Engineer: A loop tyrosine on the target, adenine phosphoribosyltransferase, is surrounded by several helices of our 69-residue minibinder.

The target sequence is MDLNDYVTAVEDFPITGVSFKDITPMLAAPAAFDHSVELLCQTARTLGGDKIAAFDARGFLWAAPMAVRLRLPLVPIRKKGKLPRATSSTSYKGEYGTETVEMHTDAIASGERILLVDDVIATGESMRAGAKLVEELGGTVTACLAVIELTYLGAQDLLKDLRVDSLLRY

The starting binder is SVDDEIVEFLLREFDVSEDDEKVKKLFRRKIRAIRKKYGNGPATNVRIIYAALTHSDAVRELIEEARRQ

Folding the sequences together gives this model.
């Protein structure tokens, strides 16, 4: 099975000259979706980890079945104000201003190894912010895992101190 | 122009009126700042689009700040 067949390049979307990578065909094809989850799980087994932390909202679509298969806890990382109970938060400056993401204060114990999961790595700023949250709670990041990586936006430089693995690179 | 297409996309994505000149001016300023930092190539256009989609709370706060003036 070639997972590239389940990503549609939507040309000139949303603007002229942009080739948008639409991952939704993978979700719509049960065999492809299953295979993508299994490949991420194989990487996770090789690298190790105590918990999976995933990004709101499309990262949950891969992280939830991964957590079930691996029998690991799933920790949601959400935008500010979306989680009930006490949270730890971090802010970073993006292209349009400050973003803030949150994780529960009790989500990670000191010394735990965390796999960060999202659907797409573009600029890498979400993964960097997630790594900062994990580290502030005393954990370490084993790896950043994604289905798609857009290799020309500089995430490799921003995440050079972290292991990054992706199923499809564009 | 590509910048006009980007502004149009941002207005539509964040439900901002074409008549909101304060927000439009702010979007143009942000686009110019990104281009000064990363250049004018196709990768910068992708960055502008994906940053807006992935860091949408920053864009919404920017819109609200413009309207509070």
């Amino acid at each position: 099975m070639d997972l590239n067949d389940y990503v549609t390049a939507v040309e000139d979307f949303p603007i002229t000259g942009v080739s948008f990578k639409d991952i939704t065909p993978m979700l719509a094809a049960p065999a492809a979706f299953d295979h993508s989850v299994e490949l991420l799980c194989q990487t996770a087994r090789t690298l190790g980890g105590d918990k999976i932390a995933a990004f709101d909202a499309r990262g949950f679509l891969w992280a939830a079945p991964m957590a079930v298969r691996l029998r690991l806890p799933l920790v949601p990382i959400r935008k500010k104000g979306k989680l009930p109970r006490a949270t730890s938060s971090t802010s970073y400056k993006g292209e349009y201003g400050t973003e803030t993401v949150e994780m529960h204060t009790d989500a990670i114990a000191s010394g735990e190894r965390i796999l960060l999961v999202d659907d797409v790595i573009a600029t890498g700023e979400s993964m960097r912010a997630g790594a900062k949250l994990v580290e502030e709670l005393g954990g370490t990041v084993t790896a950043c895992l994604a289905v798609i990586e857009l290799t020309y936006l500089g995430a490799q430089d921003l995440l050079k101190d972290l292991r990054v693995d992706s199923l499809l690179r564009y | 122009s590509v910048d006009d297409e980007i502004v149009e996309f941002l207005l539509r994505e964040f439900d901002v009126s074409e008549d909101d000149e304060k927000v439009k001016k702010l979007f143009r300023r942000k686009i110019r700042a990104i281009r000064k930092k990363y250049g004018n190539g196709p990768a910068t256009n992708v960055r502008i689009i994906y940053a807006a989609l992935t860091h949408s709370d920053a864009v919404r706060e920017l819109i609200e700040e413009a309207r509070r003036q």

Analyst: That is the target's Tyr96, next to the acidic Glu95. All the structures and outcomes here come from a model, so they are plausible predictions that no measurement has confirmed.

Engineer: What does L10I+S56W do to the starting design, our baseline?

Analyst: Binder Leu10, in helix 1, only grazes target Tyr96, and Ser56, opening helix 4, hydrogen-bonds to target Lys79. Predicted binding is reduced. Ile10 reaches Tyr96, but Trp56 hardly meets Lys79, and binder Tyr38 lets go of Glu95. The lost polar contacts may be responsible, though neither replacement is tested alone.

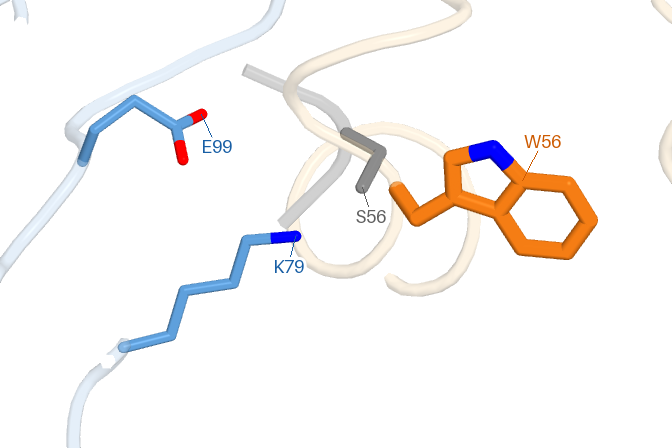
S56W near target Lys79 and Glu99, with the old side chain gray, the new one orange and target residues blue. Here and below, any dashes link polar atoms that lie close in one sampled model; the discussion ignores those that don't recur across predictions.

Engineer: In helix 3, Tyr50 lies against the target's Phe20, Ala122 and Leu150. What about Y50D?

Analyst: Predicted binding is essentially unchanged. Asp50 merely brushes target Ala122 and Thr123, so the ring's nonpolar contacts appear dispensable here. The baseline stays.

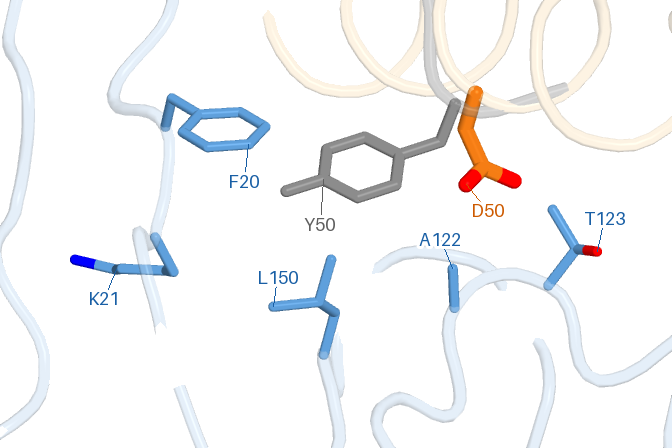
Y50D with target Phe20, Lys21, Ala122, Thr123 and Leu150.

Engineer: Its neighbor Ile49 rests on target Pro14 and Ile15. How does I49S fare?

Analyst: It scores level with the baseline and is set aside. Ser49 keeps Pro14 but loses Ile15, while binder Leu53 picks up Pro14, which may compensate.

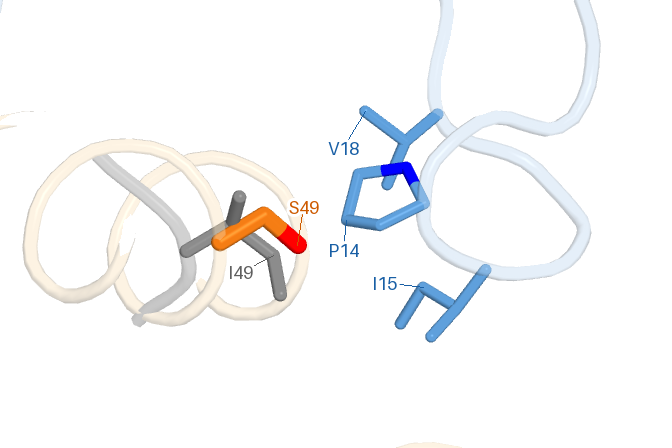
I49S beside target Pro14, Ile15 and Val18.

Engineer: And A43Y, where the helix 3 alanine touches target Tyr152?

Analyst: The predicted effect is neutral, so Ala43 stays. The larger side chain finds only the same partner, suggesting room but little to gain.

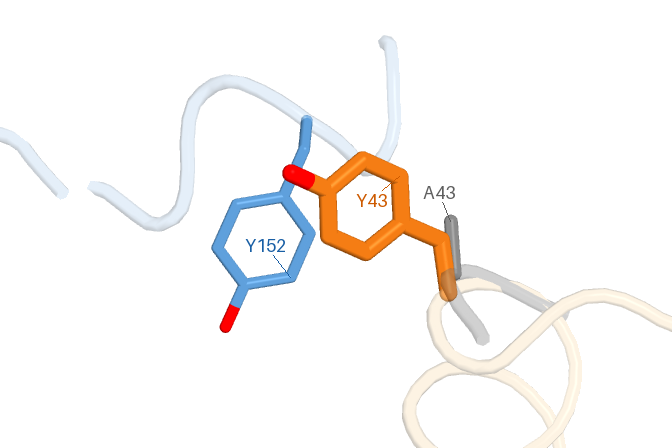
A43Y next to target Tyr152.

Engineer: H55Q+S56P alters the turn into helix 4. His55 hydrogen-bonds to target Tyr92 and touches Glu99 and Glu125, and Ser56 bonds to Lys79.

Analyst: The modelled interface improves, and this mutant becomes the baseline. Gln55 lies against target Tyr92 and Gly94, hydrogen-bonding to the backbone of Glu95 and Tyr96 and to the Glu95 and Glu125 side chains. Pro56 rests on Lys79. A flexible amide that both donates and accepts hydrogen bonds plausibly suits this polar pocket, and proline may steady the helix start, but the credit belongs to the pair.

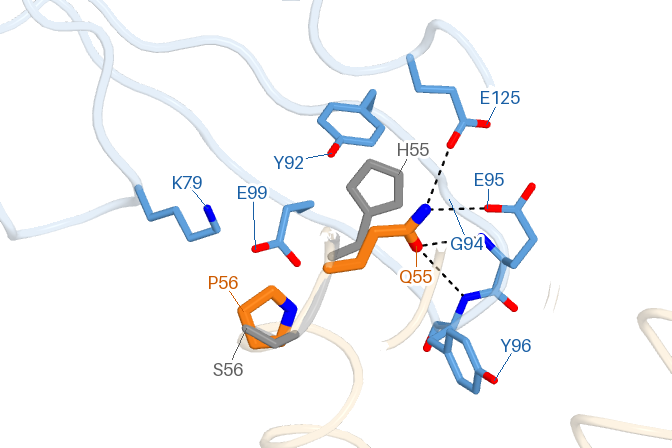
H55Q+S56P among target Lys79, Tyr92, Gly94, Glu95, Tyr96, Glu99 and Glu125.

Engineer: Ile34 in helix 2 leans on target Glu95. What happens with I34Y?

Analyst: That mutant is predicted to bind worse. Tyr34 touches both Glu95 and Tyr96, and binder Lys37 gains a salt bridge to Glu95, but binder Arg47 loses its own. The ring probably disturbs how that glutamate sits against helix 3.

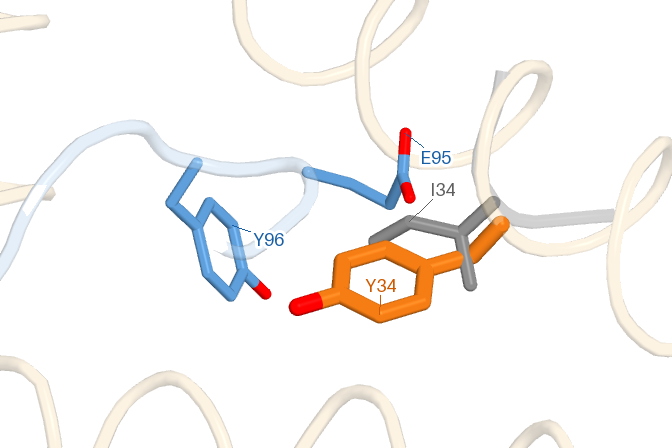
I34Y beside target Glu95 and Tyr96.

Engineer: Take A51R+Q55Y. Ala51 in helix 3 sits against target Glu95 and Tyr96, and Gln55 holds the hydrogen bonds you described.

Analyst: It scores below the baseline. Arg51 forms salt bridges to target Glu95, Glu99 and Glu125, and Tyr55 hydrogen-bonds to Tyr92 and Ser126, yet the glutamine's network is gone. The new charge pairs apparently cannot make up for that loss or for the added bulk.

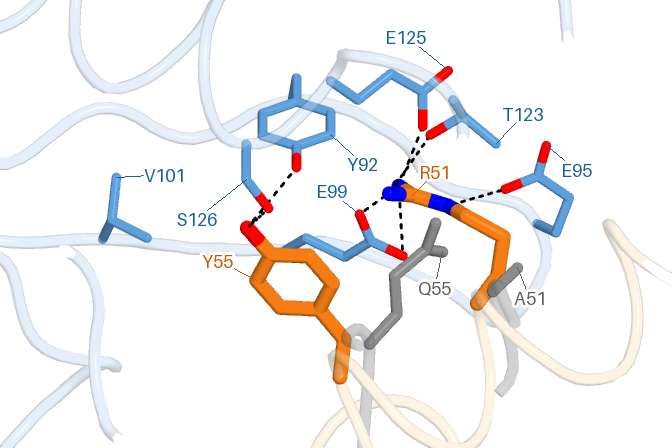
A51R+Q55Y with target Tyr92, Glu95, Glu99, Thr123, Glu125 and Ser126.

Engineer: Loop residue Thr54 only skims target Lys79, Tyr92 and Glu99. What does T54D do?

Analyst: Predicted binding is improved, and Asp54 joins the baseline. Its backbone hydrogen-bonds to Lys79, and binder Ile34 reaches Tyr96. That backbone bond also appears with threonine in mutants that gain nothing, so it is an incomplete explanation. A negative charge near the lysine may help.

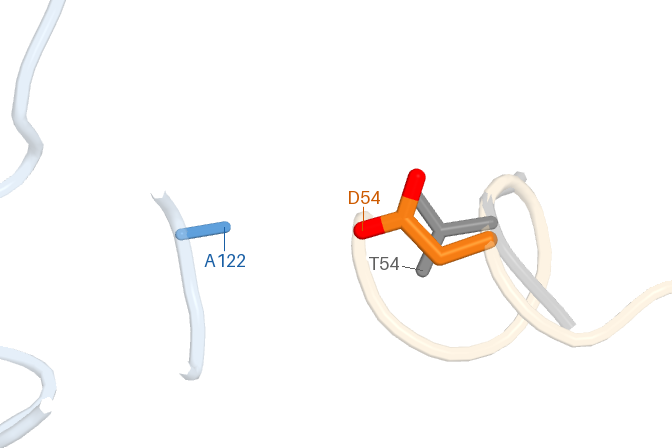
T54D with target Ala122.

Engineer: In helix 4, Pro56 touches target Lys79 and Val59 touches Tyr96. How about P56F+V59N?

Analyst: The modelled interface deteriorates sharply. Phe56 leaves Lys79 and makes a backbone hydrogen bond to target Glu99, while Asn59 still meets Tyr96. Binder Gln55 loses Tyr92 and Glu125. Either a bulky ring at the turn or a polar group against the tyrosine could be unsettling this region.

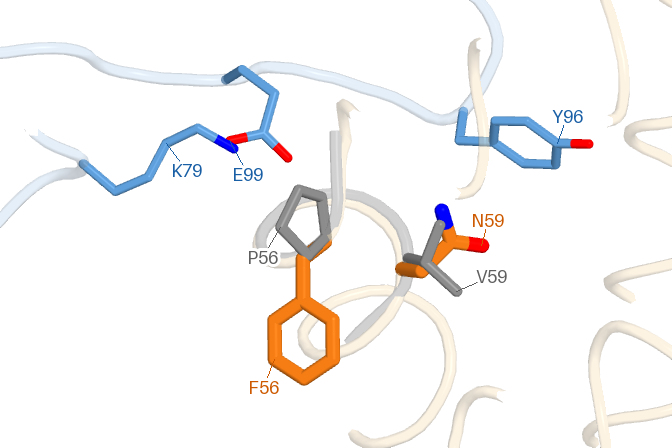
P56F+V59N near target Lys79, Tyr96 and Glu99.

Engineer: Over in helix 1, Glu5 touches target Ile15 and hydrogen-bonds to the side chain and backbone of Thr16. What of E5T?

Analyst: The predicted effect is strongly negative. Thr5 retains Ile15 but loses the bonds to Thr16, probably because it is too short and lacks the carboxylate. Farther off, binder Gln55 also loses a bond to Glu95, so this anchor may help position the whole binder.

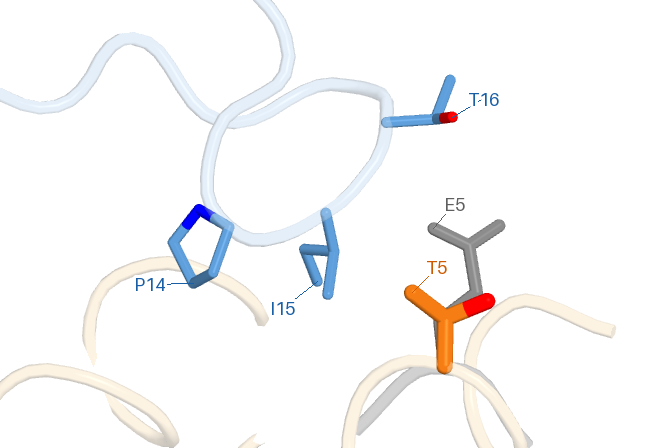
E5T beside target Pro14, Ile15 and Thr16.

Engineer: Leu53 ends helix 3 and contacts target Phe20. And L53Y?

Analyst: This mutant is predicted to bind better and is carried forward as the baseline. Tyr53 keeps the same partner, and binder Arg47 adds contact with target Leu153. An aromatic ring likely offers the phenylalanine a broader surface than leucine does.

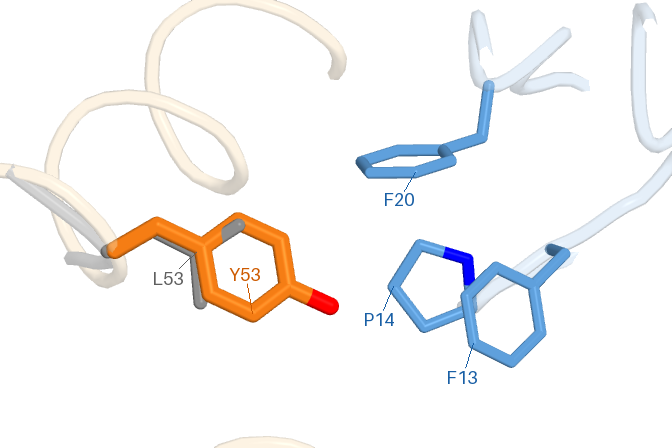
L53Y with target Phe13, Pro14 and Phe20.

Engineer: R47K+D57E preserves both charges. Arg47 in helix 3 has a salt bridge to target Glu95, touches Thr123 and Leu153, and hydrogen-bonds to the Leu153 backbone. Asp57 in helix 4 bonds through its backbone to target Glu99, close to that like charge.

Analyst: Predicted binding is reduced. Lys47 keeps the backbone bond and still touches Glu95, but the salt bridge and other packing disappear. Glu57 retains its bond to Glu99, while binder Gln55 loses Tyr92 and Glu125. Arginine's broad guanidinium may span partners that lysine cannot, though Glu57 could share the blame.

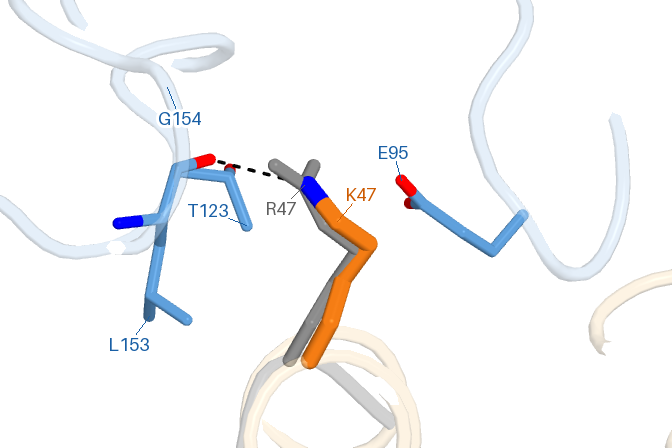
R47K among target Glu95, Thr123, Leu153 and Gly154.

Engineer: What about D54P, at the loop aspartate whose backbone bonds to target Lys79?

Analyst: It scores far below the baseline. Pro54 makes only glancing contacts and loses that bond, and neighboring Gln55 loses Tyr92 and a bond to Glu95. Proline removes the charge and restricts the backbone, which probably distorts the loop.

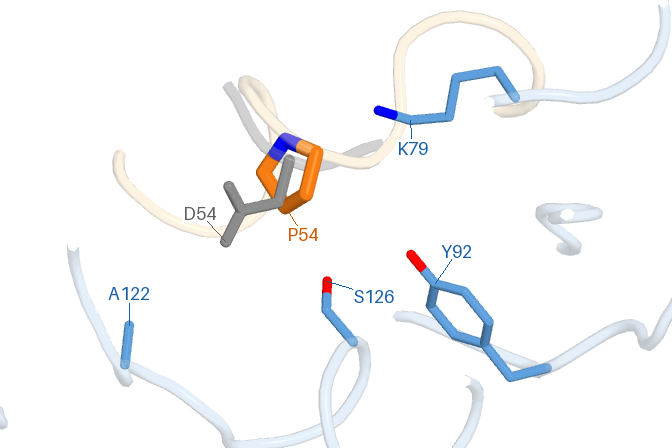
D54P near target Lys79, Tyr92, Ala122 and Ser126.

Engineer: Consider V46T+R47E in helix 3. Val46 nestles among target Val18, Tyr152 and Leu153, and Arg47 bridges Glu95 and Leu153.

Analyst: The mutant is predicted to bind much worse. Thr46 loses Val18, and Glu47 gives up Thr123 and Leu153 while placing a negative charge beside Glu95. Repulsion is a likely cause, perhaps compounded by a hydroxyl in a nonpolar patch.

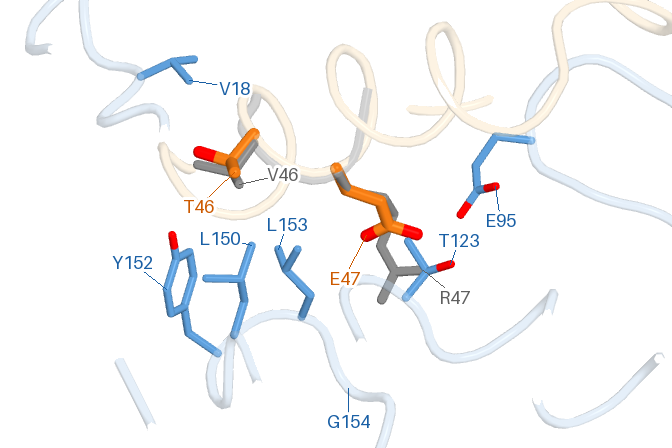
V46T+R47E with target Val18, Glu95, Thr123, Tyr152 and Leu153.

Engineer: Pro56 still rests on target Lys79. What does P56N do by itself?

Analyst: Predicted binding is about the same, and proline stays. Asn56 hydrogen-bonds to Lys79, apparently a fair exchange. That hints that Gln55 supplies much of the earlier joint gain.

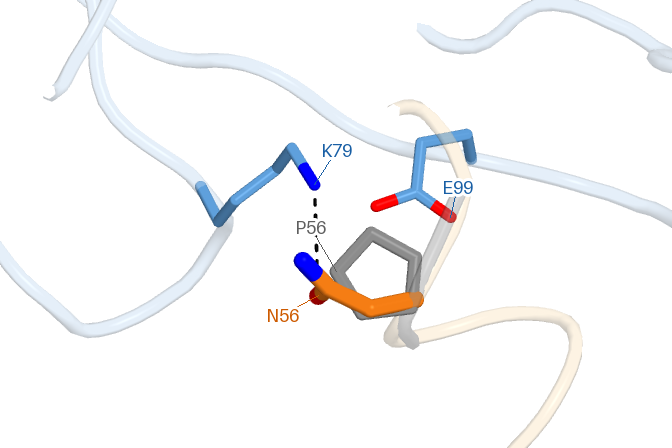
P56N beside target Lys79 and Glu99.

Engineer: And A51Y+D54T? Ala51 touches target Glu95 and Tyr96, and Asp54 has its backbone bond to Lys79.

Analyst: The modelled interface deteriorates greatly. Tyr51 extends to target Thr123, but binder Arg47 loses its salt bridge to Glu95, and Thr54 loses the Lys79 bond. Restoring threonine undoes an earlier gain, and the ring probably crowds the arginine as well.

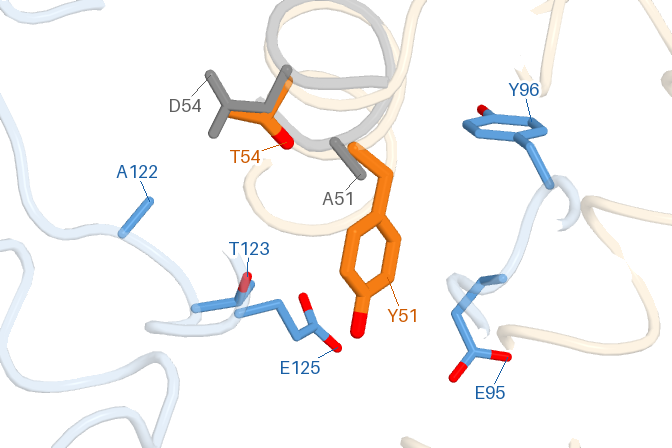
A51Y+D54T with target Glu95, Tyr96, Ala122, Thr123 and Glu125.

Engineer: Which design comes out best overall?

Analyst: The one carrying L53Y+T54D+H55Q+S56P. It is predicted to bind far better than the start, with a confidently modelled interface.

Its sequence is SVDDEIVEFLLREFDVSEDDEKVKKLFRRKIRAIRKKYGNGPATNVRIIYAAYDQPDAVRELIEEARRQ

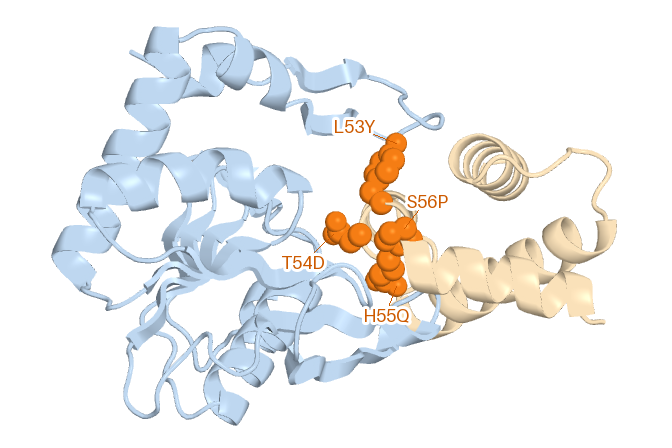
The whole final complex, with the target pale blue, the binder pale orange and the side chains that differ from the start as orange spheres.

Engineer: So what does this target want from a binder?

Analyst: The predictions favor enclosing target Tyr96 with mostly nonpolar side chains, including binder Leu10, Ala51, Ala52, Ala58 and Val59, and meeting the acidic surface beside it with well-placed polar groups. That means arginine at binder position 47, spanning target Glu95 and Leu153, and glutamine at 55, bonding to the Glu95 and Tyr96 backbone and to Glu125. Every mutant that loses the salt bridge from position 47 scores lower.

They also favor glutamate at binder position 5 for target Thr16, an aromatic ring at 53 against target Phe20, and aspartate at 54 near target Lys79. Proline and asparagine both serve at 56, and positions 43, 49 and 50 tolerate the replacements tried.

The predictions argue against threonine at 5, proline at 54 and tyrosine at 34. With less certainty, since the evidence comes from paired replacements, they also disfavor bulky side chains at 51 and 56, polar ones at 46 and 59, and a negative charge at 47 facing target Glu95.